Target, a GAD-like domain-containing protein from Stenotrophomonas: MSEFADYFIKRYGSPELTVALRPDELDQAERVLPQQLIELYRRFGRCVMRGGRIQLCLPDDLGPVLDQTFDGDETFSSSNTHAFAYTAFGCIYFFHESLGLGSVDLLTGHVEVEDLTSPPPPGTPIDTAVHIPLVLSDESLDFLDLDGNPLFERATKALGTLQIGECYGFFPALGLCGIAHIDYVRRTPARAHMSLICQMTEFAIFGTTETYSLFLHRKVGPQ

Starting design, a 63-residue minibinder: MSIIDLFKRFFKKIFRELFRFIFRRMALGGKFDPEKDEKELDKILENNIEPYWDFFQEIEKNK

Here is the predicted structure of the unmutated complex.
Amino acid sequence: MSEFADYFIKRYGSPELTVALRPDELDQAERVLPQQLIELYRRFGRCVMRGGRIQLCLPDDLGPVLDQTFDGDETFSSSNTHAFAYTAFGCIYFFHESLGLGSVDLLTGHVEVEDLTSPPPPGTPIDTAVHIPLVLSDESLDFLDLDGNPLFERATKALGTLQIGECYGFFPALGLCGIAHIDYVRRTPARAHMSLICQMTEFAIFGTTETYSLFLHRKVGPQ
Amino acid sequence: MSIIDLFKRFFKKIFRELFRFIFRRMALGGKFDPEKDEKELDKILENNIEPYWDFFQEIEKNK
């Protein structure tokens, strides 16, 4: 029984929606994801959590999105970078085979990979931080509209709770002069909407210095 | 990895969440509103620190 799954339920309640994985899907995930995540998949499957603020997904669910994000990159590829969760407004969390937890924020184009930008001591396990996305605050998992007002609860009230594989997307997309306002939010298939965003977004890897200043590490893509 | 090391990684994540908030405001073409935006930044900081500490202590307690 997963200690983290019990902690999650105690703190946030059970996932609102769950779909059990087929045995072959679980086997495929076990090849590329750490056991801490596999224990969650066994317990919850693909699932909508925290009112729909975040979902667990399988790597193949967003594989094409990450392929577009990291196109031509020498460090990140479909063979070593595996999505496992995403937020309602388009932050994707992934596990990299040697660098561990990372994220892609589709709205800003920011990629974060702690062990790349601030390497830990040699021998440090790469899988100790994989639960962090699931315990981020409601505010961190949310999105503020252009007036600075929280958007998630209004989206859920107006549009209903996200189904597995959906996200809240802006139409038109923000990169196409869209407006971050509740009137332009729709429920949409996540893979398709996120793939569209990737086509118009330039991605860069950011880190934080030891004095907690933000710095650009490098652009994503061929070097 | 010690619980202190995990907390340091978490603390860096909190600062990146604060910077992500600022960049999202700029990306929307909006201006920083000191009263409203500072309240949201404070919420991000306050509401992330304690849950991570609780989680790390829960893991340590159950080993």
């Amino acid at each position: 029984m997963s200690e983290f799954a019990d902690y999650f339920i105690k703190r946030y309640g059970s996932p609102e929606l769950t779909v059990a994985l087929r045995p072959d899907e679980l086997d495929q995930a076990e090849r590329v994801l750490p056991q801490q995540l596999i224990e969650l998949y066994r317990r919850f499957g693909r699932c909508v959590m925290r009112g729909g603020r975040i979902q667990l997904c399988l790597p193949d669910d967003l594989g094409p999105v990450l392929d577009q994000t990291f196109d031509g990159d020498e460090t990140f590829s479909s063979s070593n970078t595996h999505a496992f969760a995403y937020t309602a407004f388009g932050c994707i969390y992934f596990f990299h085979e040697s660098l561990g937890l990372g994220s892609v924020d589709l709205l800003t184009g920011h990629v974060e990979v702690e062990d790349l930008t601030s390497p830990p001591p040699p021998g440090t396990p790469i899988d100790t931080a994989v639960h962090i996305p699931l315990v981020l605050s409601d505010e961190s998992l949310d999105f503020l509209d252009l007036d600075g007002n929280p958007l998630f609860e209004r989206a859920t009230k107006a549009l209903g709770t996200l189904q597995i594989g959906e996200c809240y997307g802006f139409f038109p997309a923000l990169g196409l002069c869209g407006i971050a306002h509740i009137d332009y939010v729709r429920r949409t298939p996540a893979r398709a909407h996120m793939s569209l965003i990737c086509q118009m977004t330039e991605f860069a890897i950011f880190g934080t210095t030891e004095t907690y200043s933000l710095f650009l590490h490098r652009k994503v893509g061929p070097q | 990895m010690s619980i202190i090391d995990l907390f340091k990684r978490f603390f860096k994540k909190i600062f990146r969440e604060l910077f992500r908030f600022i960049f999202r405001r700029m990306a929307l073409g909006g201006k920083f509103d000191p009263e409203k935006d500072e309240k949201e930044l404070d919420k991000i900081l306050e509401n992330n620190i304690e849950p991570y500490w609780d989680f790390f202590q829960e893991i340590e307690k159950n080993k």

The binder's first helix crosses an acidic stretch of the target (D105, E112, E114, D115), flanked by packing surfaces around Y212 and F143. Its second helix runs past target E139, V135 and Y7. All structures and outcomes here are computed by a prediction model, not measured, and real binding may differ. Each step modifies the template, the best design so far.

## Step 1

What follows from F to M at position 15 and R to K at 24?

Predicted binding is weaker. In the template, F15 rests against target Y212, while R24 forms a salt bridge with target D105. The variant cannot be placed reliably, so its contacts offer no explanation.

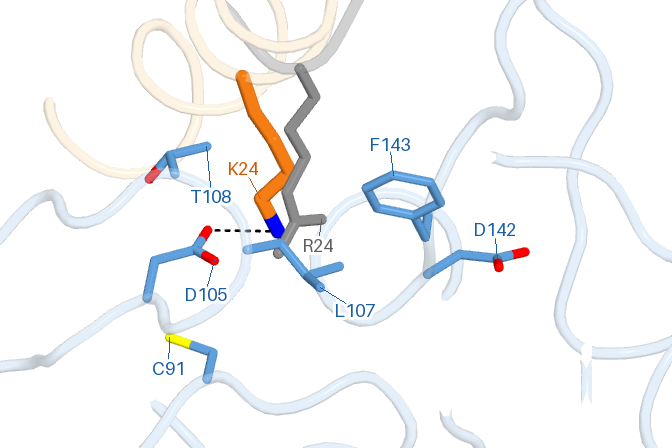
R to K at 24 near target D105 and F143, with the old side chain gray, the new orange and target residues blue. The close-ups each come from a single predicted structure, whose polar contacts are dashed; some don't hold up in repeat predictions, and the text doesn't count them.

## Step 2

How about F to Y at position 19 with L to A at 28?

The pair comes out far ahead in the prediction and enters the template. Tyrosine's added hydroxyl allows a hydrogen bond to the target's Y212 backbone, and the residue now meets target L214 as well as S213. The small A28 keeps target F143 but gives up L174 and A180. Either the new bond or reduced crowding could be responsible.

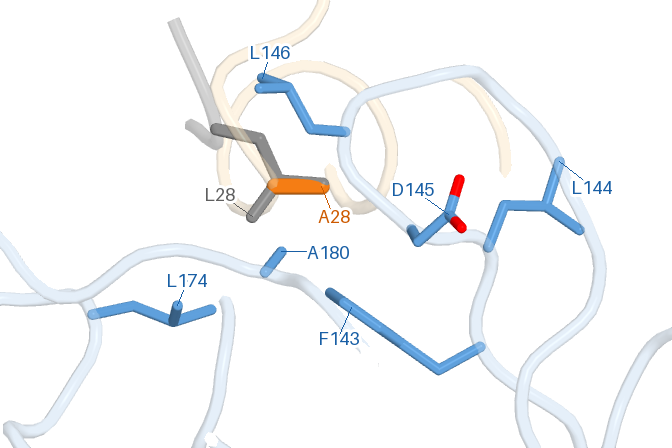
L to A at 28 beside target F143, L174 and A180.

## Step 3

What do R to H at position 9, K to R at 13 and R to Q at 16 do?

Predicted binding is about level, so the template stays. All three positions lose salt bridges to target E114. H9 instead meets the target's prolines 119 to 121, R13 reaches target L101, and Q16 stays against target E112. New packing may offset the lost charge pairing.

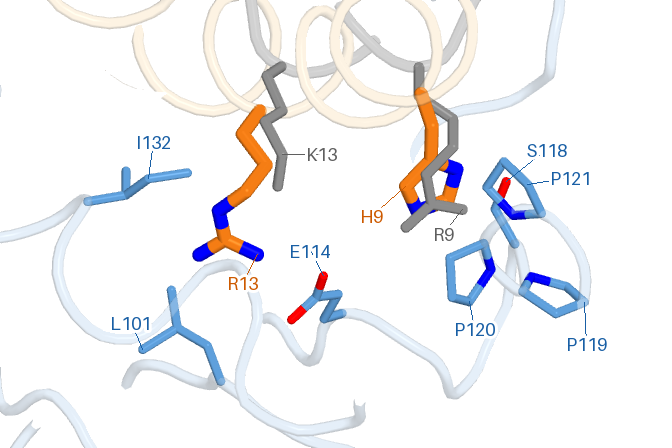
R to H at 9 and K to R at 13 near target L101, E114 and P120.

## Step 4

What happens with R to K at position 16 and K to N at 36?

The design falls behind in the prediction. K16 remains positive but loses the salt bridge to target E114. N36 hydrogen-bonds to the target's G148 backbone, replacing bonds to D147 and N149. Both shorter side chains may reach their partners less well.

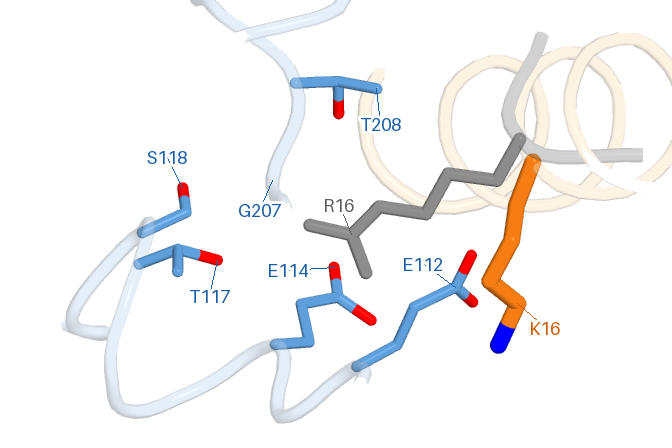
R to K at 16 beside target E112 and E114.

## Step 5

How does F to K at position 23 fare with N to D at 47?

Predicted binding is much weaker, and no dependable pose emerges. F23 lies against target T108, H110 and L214 in the template, while N47 hydrogen-bonds to target E139. Lysine plausibly suits that packing surface poorly, and aspartate could repel the glutamate.

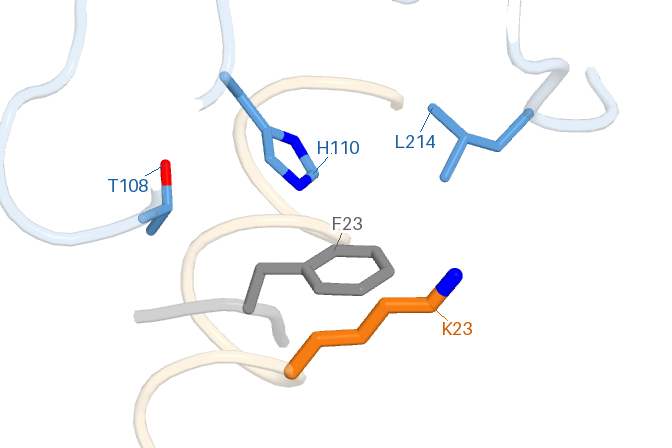
F to K at 23, laid onto the earlier pose, with target T108, H110 and L214.

## Step 6

What comes of Y to K at position 19 and R to Y at 25?

This variant lands far behind in the prediction. The substitutions remove side chains that hydrogen-bond to the target backbone, Y19 at Y212 and R25 at D145. Either loss could matter, but the new arrangement is too uncertain to interpret.

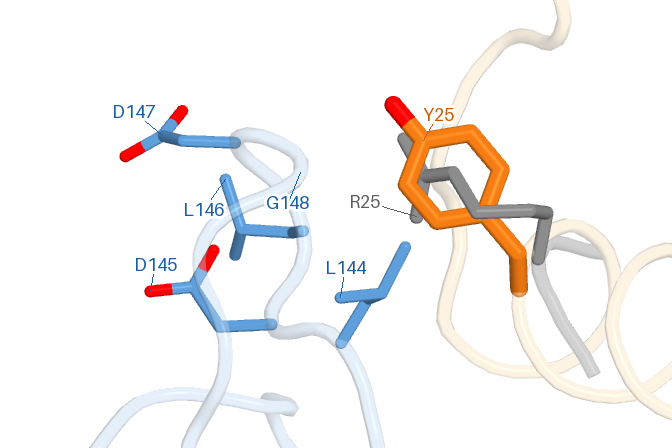
R to Y at 25 near target L144 and D145.

## Step 7

And R to Q at position 9, R to S at 16 and R to Y at 25?

Modelled binding is far weaker. The binder shifts, and Q9 and S16 only graze the target, losing their salt bridges to its acidic stretch. Y25 lies against target L144 and G148 without the bond to D145. Removing so much positive charge probably hurts on this acidic surface.

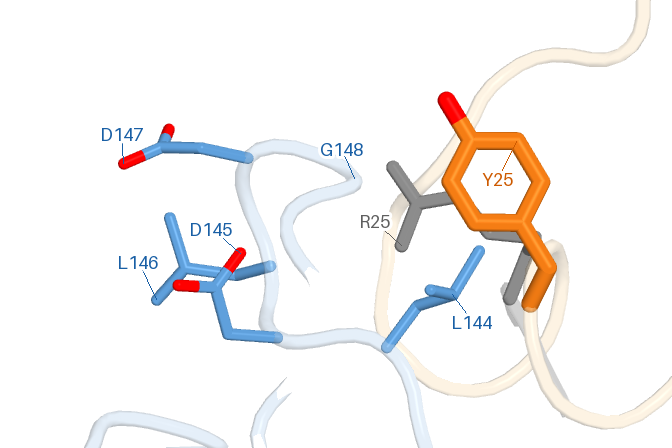
R to Y at 25 beside target L144, D145 and G148.

## Step 8

Where do R to Y at position 9, F to Y at 11 and D to F at 54 lead?

The prediction is essentially unchanged, and the template stands. Y9 trades salt bridges for a hydrogen bond to target E114 and contact with P120. Y11 still meets target Y212, and F54 settles against target F4 and Y7. Gains and losses may cancel.

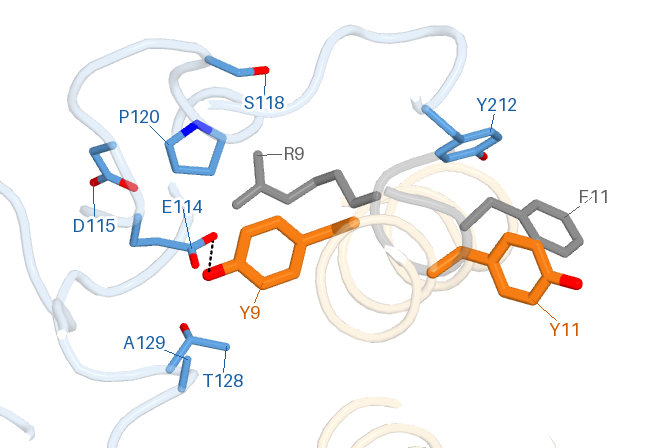
R to Y at 9 and F to Y at 11 near target E114, P120 and Y212.

## Step 9

What about R to K at position 9 with Y to N at 19?

Expected binding is weaker. K9 keeps the salt bridge to target D115 but not to E114. N19 touches target L214 but loses S213 and the backbone bond at Y212. Since position 9 varies without net cost in steps 3 and 8, losing tyrosine is the likelier cause.

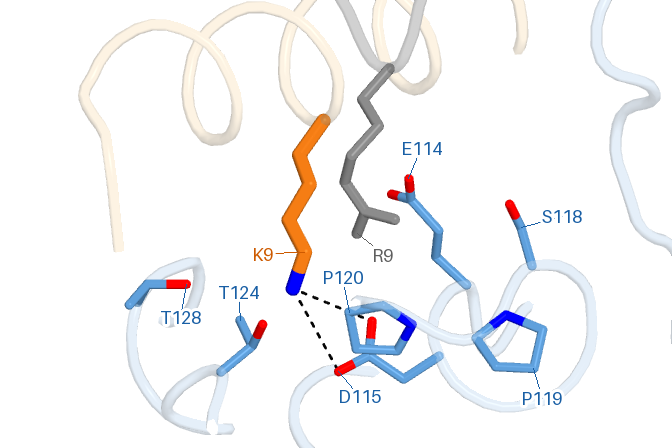
R to K at 9 beside target E114 and D115.

## Step 10

What does R to Q at position 25 do alone?

It puts the design far behind in the prediction. R25 lies along target L144 and hydrogen-bonds to the D145 backbone, whereas Q25 only brushes that loop. Binder K36 and E40 also lose packing there. Arginine's reach and charge appear to secure this end of the interface.

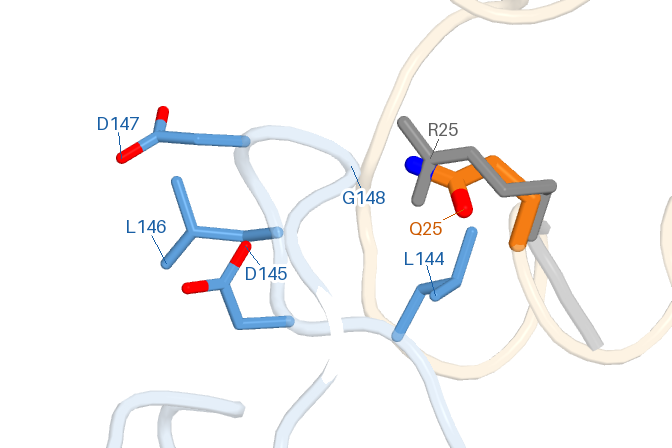
R to Q at 25 near target L144, D145 and G148.

## Step 11

How does F to L at position 55 compare?

Predicted binding is stronger, and this becomes the template. F55 touches target T128, A129 and I132, while L55 sits among target F4, H131, I132 and V135. The branched side chain may fit this largely hydrophobic patch better, given its present neighbours.

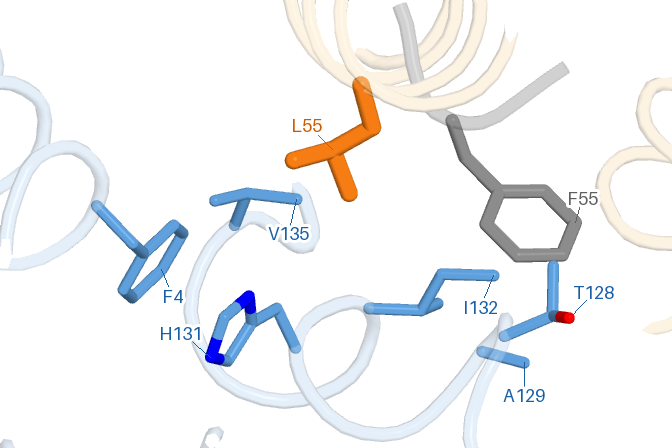
F to L at 55 among target F4, H131, I132 and V135.

## Step 12

What results from P to S at position 51, L to F at 55 and I to V at 59?

The trio comes out ahead in the prediction and is carried forward. Where proline only packs, S51 hydrogen-bonds to target R11 and the V135 backbone. The restored F55 now meets target F4 and Y7, and V59 loses contact with target T128. Serine's bonds could explain the gain, though no variant isolates them.

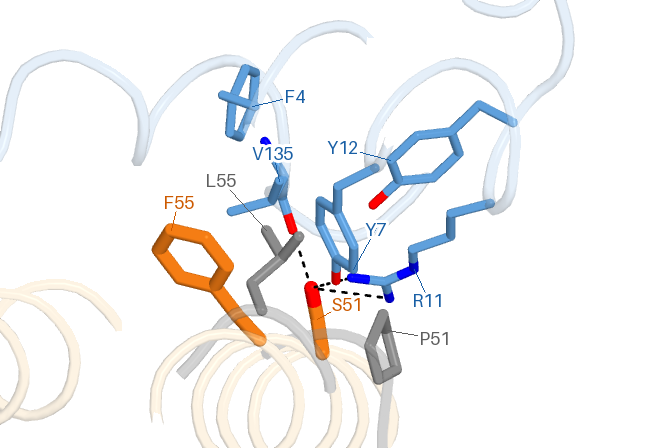
L to F at 55 and P to S at 51, with the old binder laid onto the new pose, near target F4, Y7, R11 and V135.

## Step 13

What is the effect of F to I at position 11 and E to G at 38?

Computed binding is stronger, so both join the template. I11 rests on target Y212 as phenylalanine does, and neither residue at 38 touches the target consistently. The contacts leave this gain unexplained.

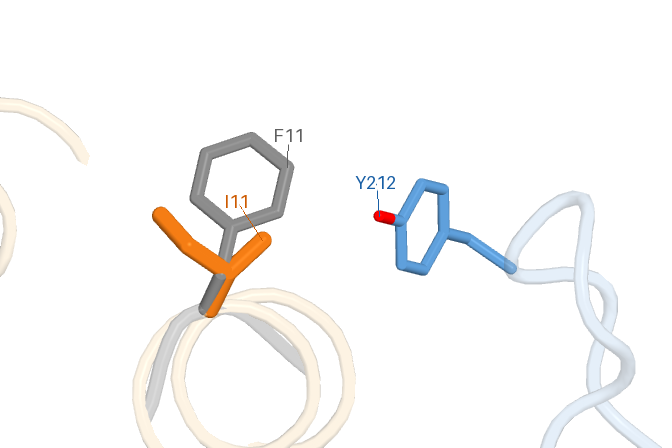
F to I at 11 against target Y212.

## Step 14

How do D to S at position 5 and R to Y at 24 fare?

They roughly tie with the template in the prediction and are not kept. S5 loses the hydrogen bond to target T128. Y24 replaces the salt bridge to target D105 with a hydrogen bond and adds packing against L107 and L144, which may compensate.

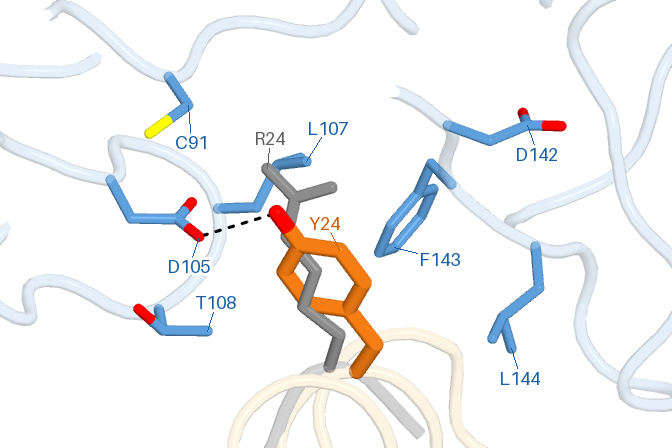
R to Y at 24 among target D105, L107, F143 and L144.

## Step 15

What happens with D to S at position 5, R to K at 20 and F to A at 23?

The combination comes out behind in the prediction. S5 leaves target T128. K20 pairs with target E112, giving up D105 and the S140 backbone. A23 retains target T108 and H110 but misses L214. Any of these losses could contribute.

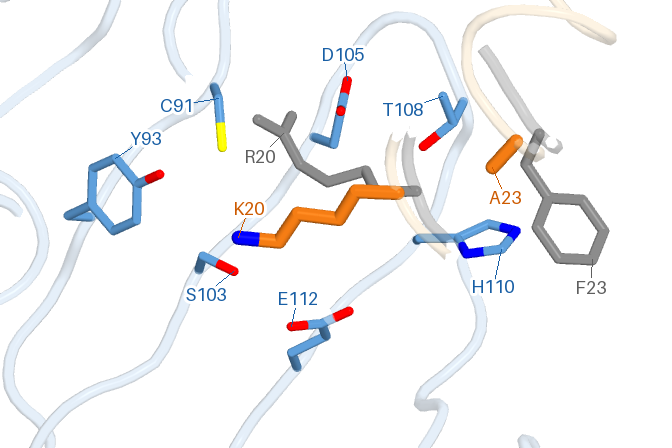
R to K at 20 and F to A at 23 near target D105, H110 and E112.

## Step 16

What does F to A at position 23 do alongside R to Y at 24?

Predicted binding is weaker. A23 touches only target T108, losing H110 and L214, while Y24 again exchanges the salt bridge to target D105 for a hydrogen bond. Because Y24 is tolerated in step 14, the missing ring at 23 is the more probable cause.

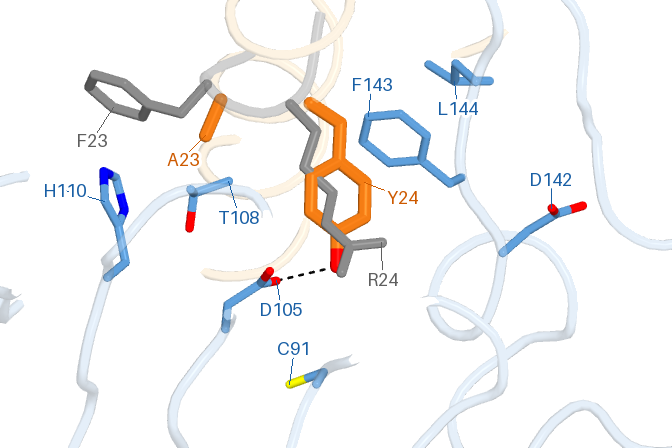
R to Y at 24 and F to A at 23 beside target D105, T108 and H110.

## What the predictions favor

The best design comes from step 13 and is far ahead of the start in the prediction. It differs by I11, Y19, A28, G38, S51 and V59.

Its sequence: MSIIDLFKRFIKKIFRELYRFIFRRMAAGGKFDPEKDGKELDKILENNIESYWDFFQEVEKNK

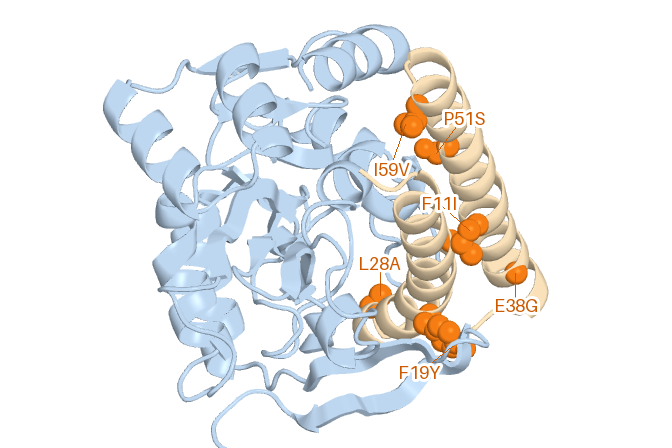
The final complex, with the target pale blue, the binder pale orange and side chains that differ from the start as orange spheres.

On the binder's first helix, the predictions most clearly favor arginine at 25, reaching the target's L144 and D145. Combined substitutions also point to tyrosine at 19 for the target's Y212 backbone, a ring at 23 against target H110 and L214, and arginines at 16 and 20 facing the acidic stretch. Positions 9, 11 and 24 seem more permissive, and alanine suffices at 28.

On the second helix, they favor a small hydrogen-bonding residue at 51 and a hydrophobic one at 55, whose best shape may depend on its neighbours. They argue against glutamine at 25 and, less certainly, against tyrosine there, small or charged residues at 19 and 23, an acid at 47 opposite target E139, and removing several interface arginines together when R25 is among them.